# A helical minibinder against an ArsR-type domain

The starting design is an 81-residue helical minibinder that lies across a largely hydrophobic face of an HTH arsR-type domain-containing protein from Anaerolineae. Its first helix makes most of the contacts, supported by helices 2 and 4. All structures and binding effects here are computed estimates, untested by experiment.

Target sequence: MPGDLFGRTKDLTKCFKALSDIARLRIVAELAANAELNVSELVDALKVSQPLISWHLRRLEKVGLVEVRREGRQAYCSLNWGRLRRYLQDFTEVLGEAG

Starting binder: MSKKKKKAVKEVERLFVLVAVLGALMMPEDELEDYVEEMAELIGIDPEILKNKLEELKKGKKSPMEVFEELLEEIEEKEEQ

Here is the predicted structure of the unmutated complex.
């Protein structure tokens, strides 16, 4: 099982690691509840500094869970629902195999 | 809350439950406890319920899929209220 998880689901492992952080879970939850937020709004919601929010967003963006649309100095963040649903399906399949 | 917003939140909550089940299998114990507390808050269930389900998984009393399905039932029951 563990060898199959890593060897066949490397992208899932990266996604799992990206979600293994409380601040990143809160970011994803905020974006689920509020379709699109800019960085300032995430700072206000999480009470975490802007540089730290930007760092977390980069990690979520790297695994494709968050999309960032830049307009001037502002960055607007939203969830990539197609990728999120694919991860959801793939994680569920892995759990069925682990059982 | 609109139907679209409820669906969006439910999909993220399902992802979070999956991540919590995987976390119980893969995360160090000292990291898991705080993570489970925050996760329970985000998905809106009693932290003790989440902790107990994950312990059943870690002790081998239930499969990962059984725990996943039971946690989804807990979330569904909470949202009906």
């Amino acid at each position: 099982m563990p060898g199959d998880l890593f060897g066949r689901t490397k992208d899932l492992t990266k996604c799992f690691k990206a979600l293994s952080d409380i601040a990143r879970l809160r970011i994803v939850a905020e974006l689920a509840a509020n379709a699109e937020l800019n960085v300032s709004e995430l700072v206000d919601a999480l009470k975490v500094s802007q540089p730290l929010i930007s760092w977390h967003l980069r990690r979520l963006e790297k695994v494709g869970l968050v999309e960032v649309r830049r307009e001037g100095r502002q960055a607007y963040c939203s969830l990539n629902w197609g990728r999120l649903r694919r991860y959801l399906q793939d994680f569920t399949e892995v759990l069925g195999e682990a059982g | 809350m609109s139907k679209k917003k409820k669906k969006a939140v439910k999909e993220v909550e399902r992802l979070f439950v999956l991540v919590a089940v995987l976390g119980a299998l893969m995360m160090p114990e000292d990291e898991l406890e705080d993570y489970v507390e925050e996760m329970a808050e985000l998905i809106g269930i009693d932290p003790e319920i989440l902790k107990n389900k994950l312990e059943e998984l870690k002790k081998g009393k239930k499969s990962p899929m059984e725990v996943f399905e039971e946690l989804l039932e807990e979330i569904e029951e909470k949202e009906e209220q």

Helix 1 runs from the target's Ala33 and Trp81, past Leu19 and Phe91, to Phe6 and Phe16. Helix 2 covers the target's Ile22, Leu25 and Arg26, and helix 4 reaches its Leu95 and Ala98. Both chains have a Phe16. Each round makes replacements in the parent, the best design so far, and is compared with it.

## The middle of helix 1 and its flanks

Round 1, L15I+E38F, greatly reduces predicted binding. In the parent, binder Leu15 nestles against target Leu19, Leu84 and Phe91, while binder Glu38 lies against target Ile22 and Arg26. Branching near the backbone may spoil the first fit, and phenylalanine removes a negative charge beside arginine. The variant has no reliable placement, however, so neither explanation can be checked.

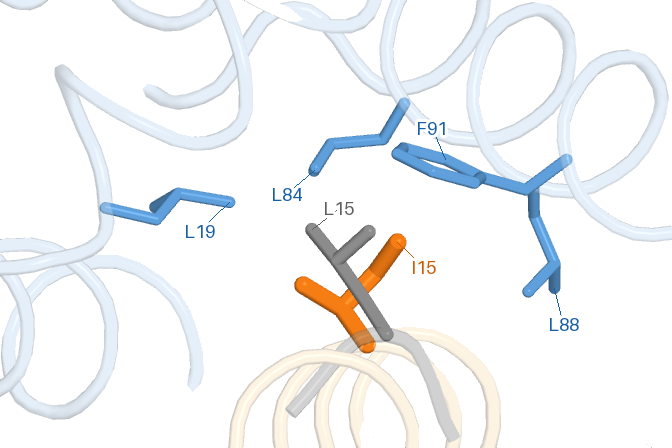
L15I beside target Leu19, Leu84, Leu88 and Phe91, with the old side chain gray, the new one orange and target residues blue. Only one of the repeated predictions is pictured each time, with dashes for its possible hydrogen bonds; the text counts only contacts that most of the models share.

In round 2, K5F+F16W is strongly disfavored by the calculation. Binder Lys5 donates a hydrogen bond to the backbone of target Ala33, which a phenylalanine side chain cannot do. Binder Phe16 rests on target Leu25, Val28 and Ala29, where tryptophan may be too bulky. The variant's position is again uncertain.

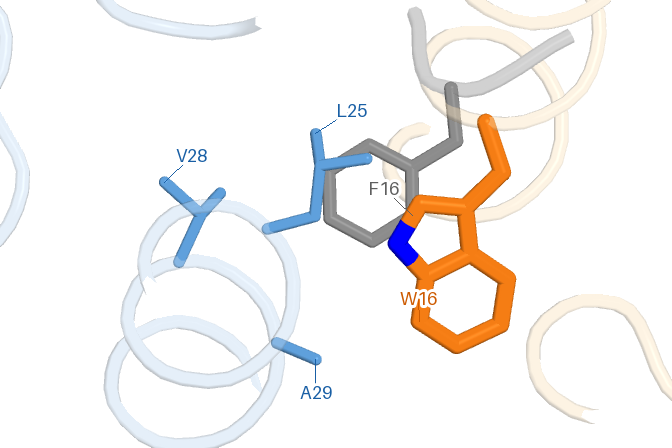
F16W beside target Leu25, Val28 and Ala29.

With M27A+L42A in round 3, predicted affinity is lower. Binder residue 27 loses target Phe16, and residue 42 keeps target Leu25 but no longer reaches Arg26. Binder Tyr35 also loses its hydrogen bond to the target's Leu19 backbone. Alanine probably leaves too much surface uncovered, despite small gains elsewhere.

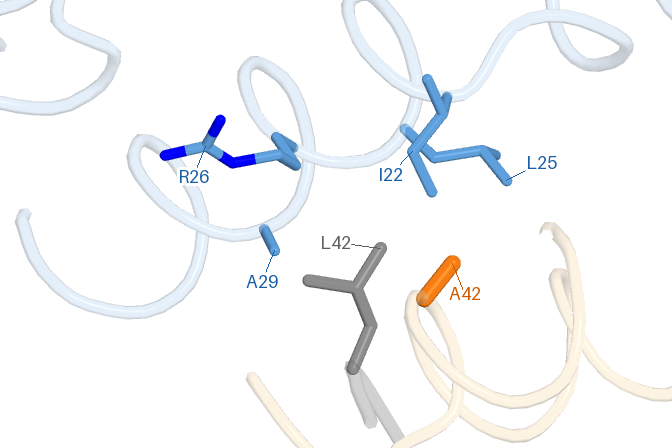
L42A beside target Ile22, Leu25, Arg26 and Ala29.

Round 4, L15K+Y35M, ranks far lower. Lysine brings charge to binder Leu15's hydrophobic site, and methionine lacks the hydroxyl with which binder Tyr35 can bond to the target's Leu19 backbone. Either could be costly, but no dependable complex emerges.

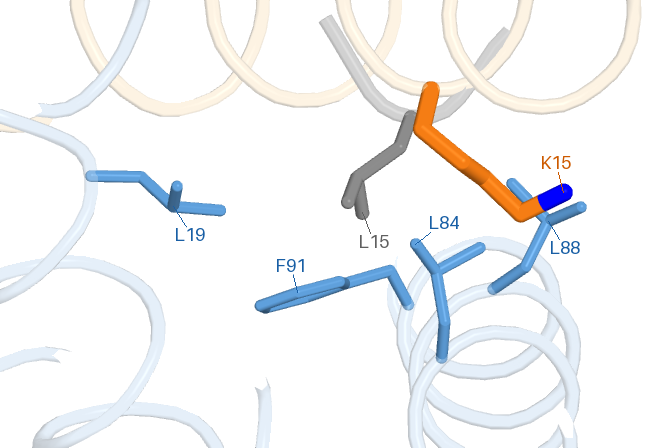
L15K, overlaid on the parent's pose, beside target Leu19, Leu84, Leu88 and Phe91.

For F16D+L18P in round 5, predicted binding falls sharply. Aspartate puts charge on the nonpolar patch beneath binder Phe16. Proline replaces binder Leu18, which touches target Leu88, Phe91 and Leu95, and may distort the helix. Both explanations are inferences, since the binding arrangement is unresolved.

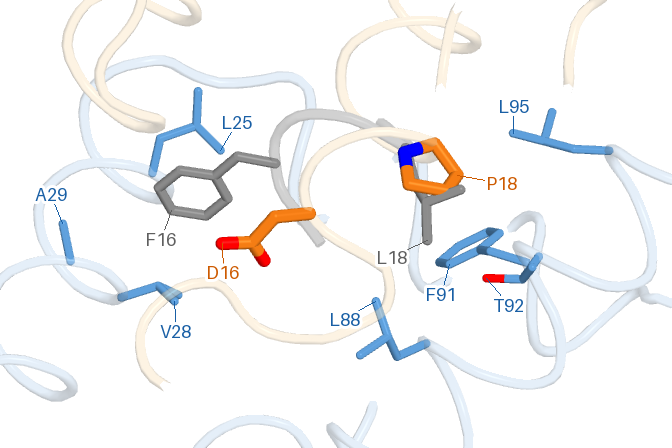
F16D+L18P, overlaid on the parent's pose, beside target Leu25, Val28, Ala29, Leu88, Phe91 and Leu95.

## The ends of helix 1 and the arginine rim

Round 6, A8E+M26L, improves predicted binding and becomes the parent. Binder Glu8 touches target Trp81, as alanine did. At the helix's other end, Leu26 keeps target Phe16 and trades Phe6 for Pro2. Binder Lys5 shifts its hydrogen bond from the backbone of target Ala33 to that of Ala32. Leucine suits a nonpolar site, but these modest changes do not reveal which replacement helps.

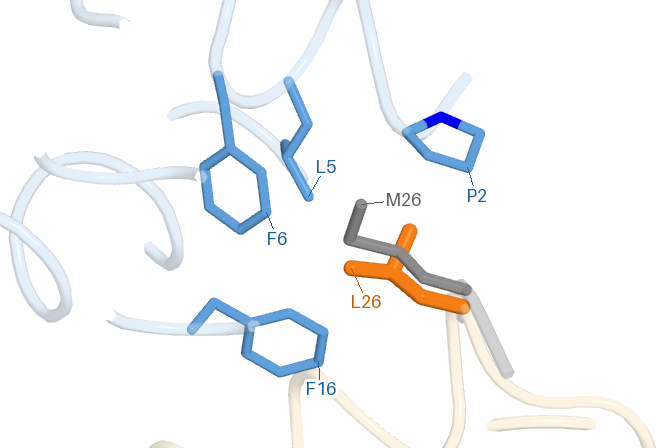
M26L beside target Pro2, Leu5, Phe6 and Phe16.

The calculation strongly disfavors E11M+L42R in round 7. Binder Met11 packs against target Trp81, Leu84 and Arg85, but gives up glutamate's salt bridge to Arg85. Binder Arg42 replaces leucine's packing on target Leu25 and Arg26 with a positive charge close to Arg26. Both changes plausibly worsen charge complementarity.

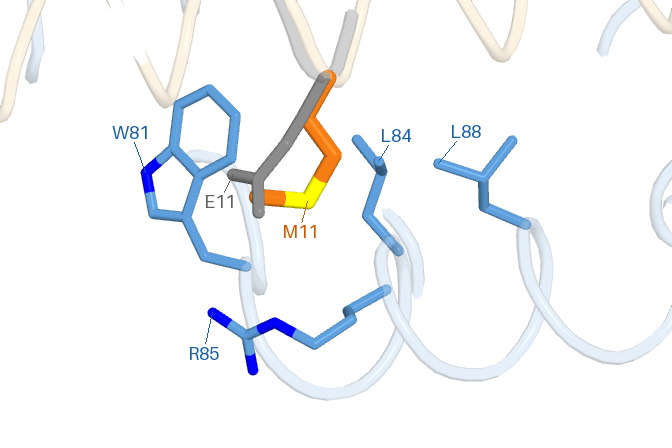
E11M beside target Trp81, Leu84, Arg85 and Leu88.

In round 8, E8V+F16Y gives much lower predicted affinity. Binder Val8 has no lasting hold on target Trp81, and Lys5 loses its hydrogen bond. Binder Tyr16 bonds to the backbone of target Leu25 and Ala29, but no longer packs on Val28 or Ala29. The new polar contacts apparently do not repay these losses.

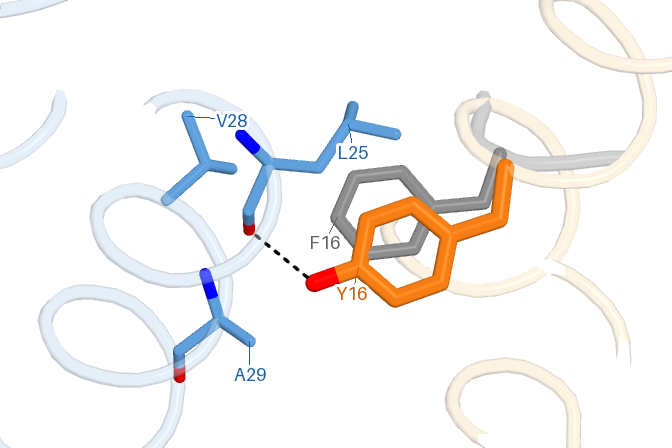
F16Y beside target Leu25, Val28 and Ala29.

## The aromatic and leucine patches

Round 9, F16W+E41D, ranks far below the parent. Binder Trp16 retains target Leu25, Val28 and Ala29, and Asp41 keeps glutamate's salt bridge to target Arg26, while binder Leu15 loses target Phe91. The larger ring may displace the helix, but the contacts hardly explain so large a drop.

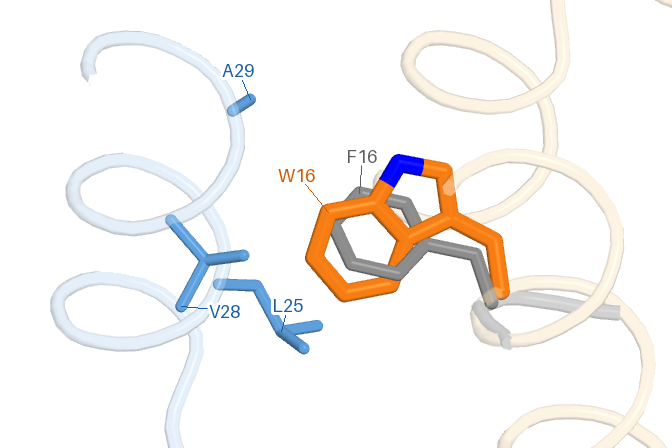
F16W beside target Leu25, Val28 and Ala29.

V21I+L22I leaves predicted binding essentially unchanged in round 10, and the parent stays. Binder Ile21 touches target Leu95, as valine did. Ile22 keeps target Phe16 and Phe91 but loses Leu95. This patch seems tolerant of modest hydrophobic reshaping.

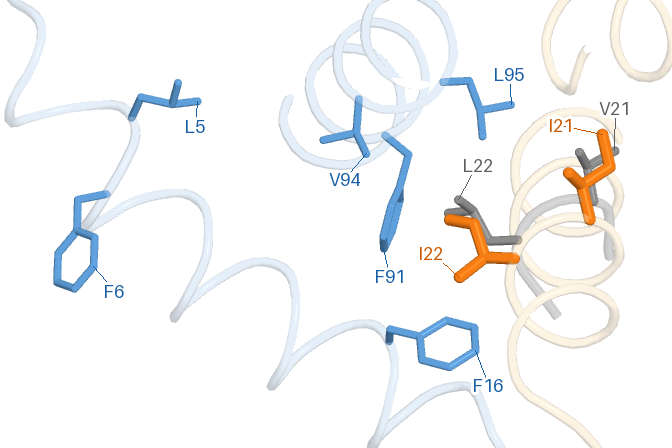
V21I+L22I beside target Phe6, Phe16, Phe91, Val94 and Leu95.

Round 11 brings K5I+V12F, and predicted binding is reduced. Binder Ile5 cannot keep lysine's hydrogen bond to target Ala32. Binder Phe12 touches target Ala29 and Ala32, whereas valine touched Ala32 and Trp81, and binder Phe16 loses Ala29. The added ring may crowd its neighbor.

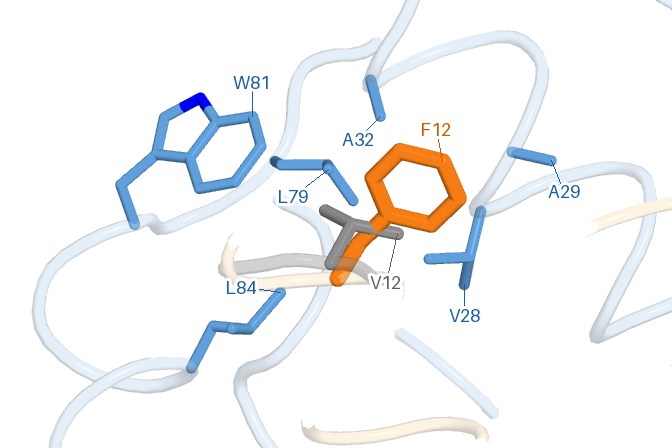
V12F beside target Val28, Ala29, Ala32, Leu79, Trp81 and Leu84.

With F16R+L18E in round 12, predicted affinity is far lower. Charged side chains replace the binder's hydrophobic contacts around target Val28 and Phe91. Burying charge is probably expensive, although the variant cannot be placed with confidence.

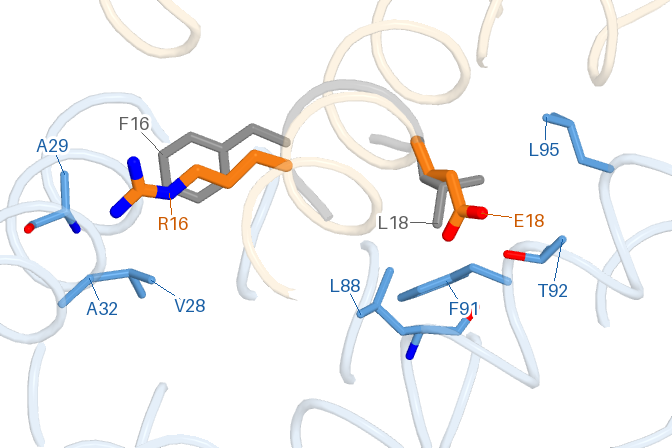
F16R+L18E, overlaid on the parent's pose, beside target Val28, Ala29, Ala32, Leu88, Phe91 and Leu95.

Round 13, K5N+L18Q, ranks about level with the parent, which is retained. Binder Asn5 loses lysine's hydrogen bond, and binder Lys7 comes near the like-charged target Arg85. Binder Gln18 preserves leucine's packing on target Leu88, Phe91 and Leu95, adding hydrogen bonds to Thr92 and the Leu88 backbone. A neutral polar group seems acceptable here when it finds partners, though gains and losses may be canceling.

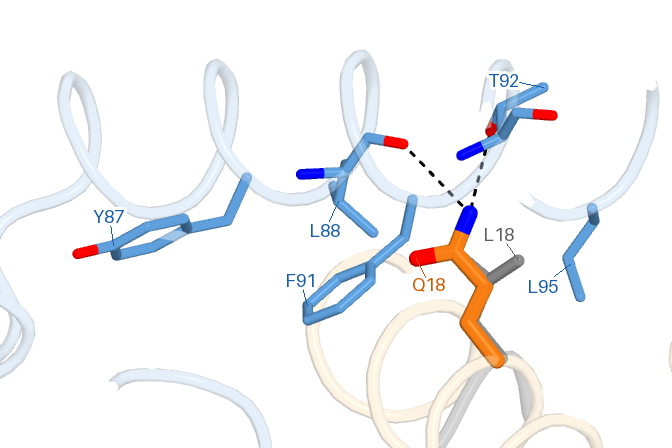
L18Q beside target Tyr87, Leu88, Phe91, Thr92 and Leu95.

In round 14, E8Y+L15T is heavily disfavored by the calculation. Tyrosine adds bulk where binder Glu8 meets target Trp81. Threonine is shorter and more polar than binder Leu15, and probably fills the site among target Leu19, Leu84, Leu88 and Phe91 poorly. No trustworthy pose is available to test this.

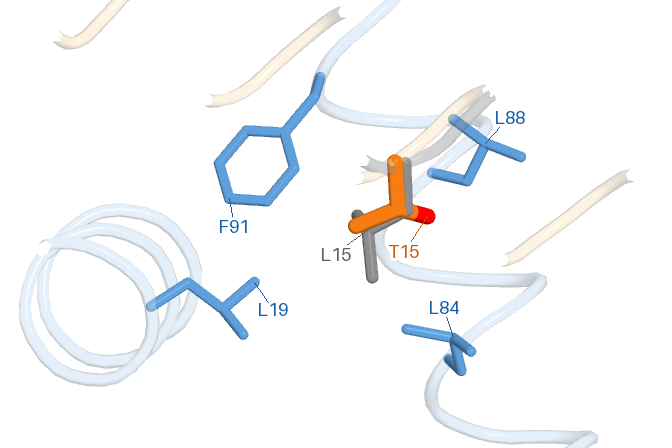
L15T beside target Leu19, Leu84, Leu88 and Phe91.

## Around the target's Phe16

Predicted binding improves with M27L+L72M in round 15, giving a new parent. In the loop after helix 1, binder Leu27 settles against target Phe16, where the parent's methionine had no consistent contact. Binder Tyr35 also gains target Ile22. Residue 72, in helix 4, has no steady target contact before or after. The added packing is a plausible cause, but an indirect contribution from Met72 cannot be excluded.

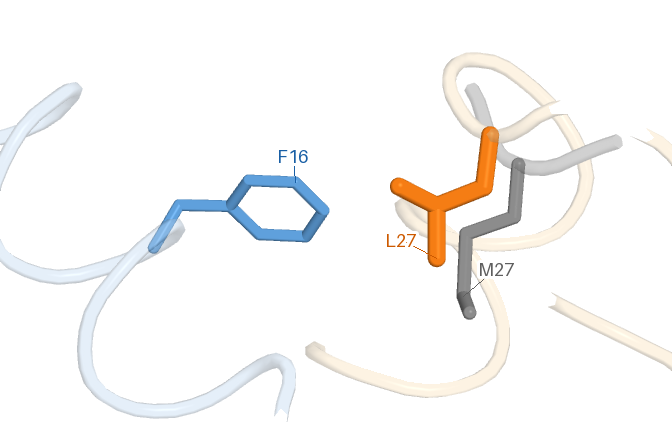
M27L beside target Phe16.

For F16I+L22M in round 16, predicted affinity is about the same, and the pair is not kept. Binder Ile16 only grazes target Leu25, giving up Val28 and Ala29. Binder Met22 retains target Phe16, Phe91 and Leu95 and adds Phe6, perhaps offsetting that loss.

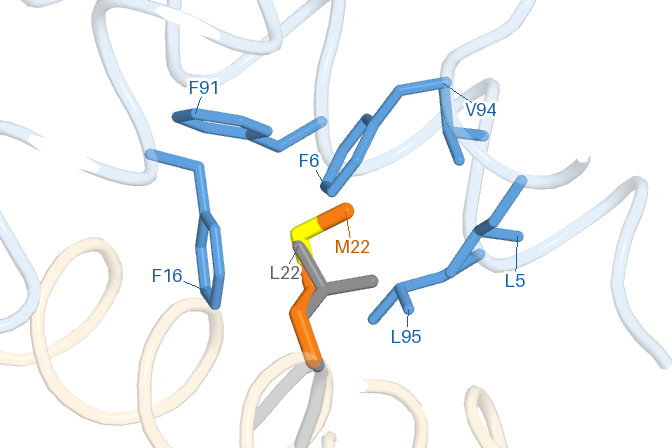
L22M beside target Leu5, Phe6, Phe16, Phe91, Val94 and Leu95.

## What the target asks of a binder

The best design is the one from round 15, carrying A8E+M26L+M27L+L72M. It ranks far higher than the start, and its interface is predicted with confidence.

Final binder: MSKKKKKEVKEVERLFVLVAVLGALLLPEDELEDYVEEMAELIGIDPEILKNKLEELKKGKKSPMEVFEELMEEIEEKEEQ

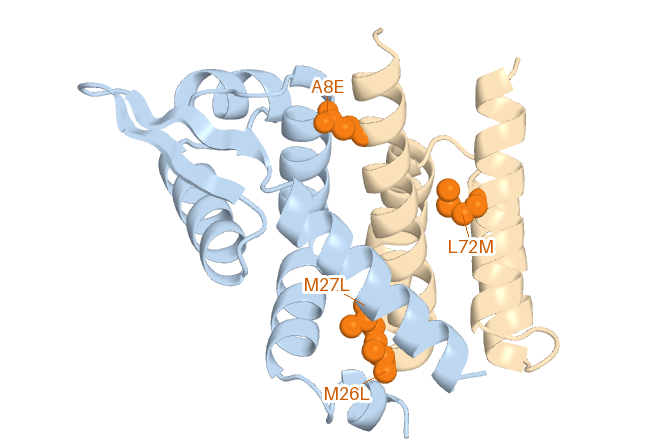
The final complex, with the target pale blue, the binder pale orange and side chains that differ from the start as orange spheres.

Because the replacements come in pairs, lessons about single positions remain inferences. The predictions favor a hydrophobic stripe on binder helix 1: a small Val12, Leu15 against target Leu19 and Phe91, and Phe16 against target Leu25, Val28 and Ala29. Every pair that changes binder Leu15 ranks far lower. So do those placing a larger, polar or charged residue at binder position 16, whereas isoleucine is tolerated alongside Met22. Binder position 18 accepts leucine or a hydrogen-bonded glutamine, and positions 21 and 22 allow some hydrophobic variety.

At the edges, the predictions favor binder Leu26 and Leu27 against target Phe16, Glu8 beside target Trp81, Glu11 paired with target Arg85, and Leu42 over target Leu25 and Arg26. They argue against charge in the hydrophobic stripe, proline within helix 1, extra bulk at binder positions 12 and 16, alanine in place of longer packing residues, and positive charge facing the target's Arg26.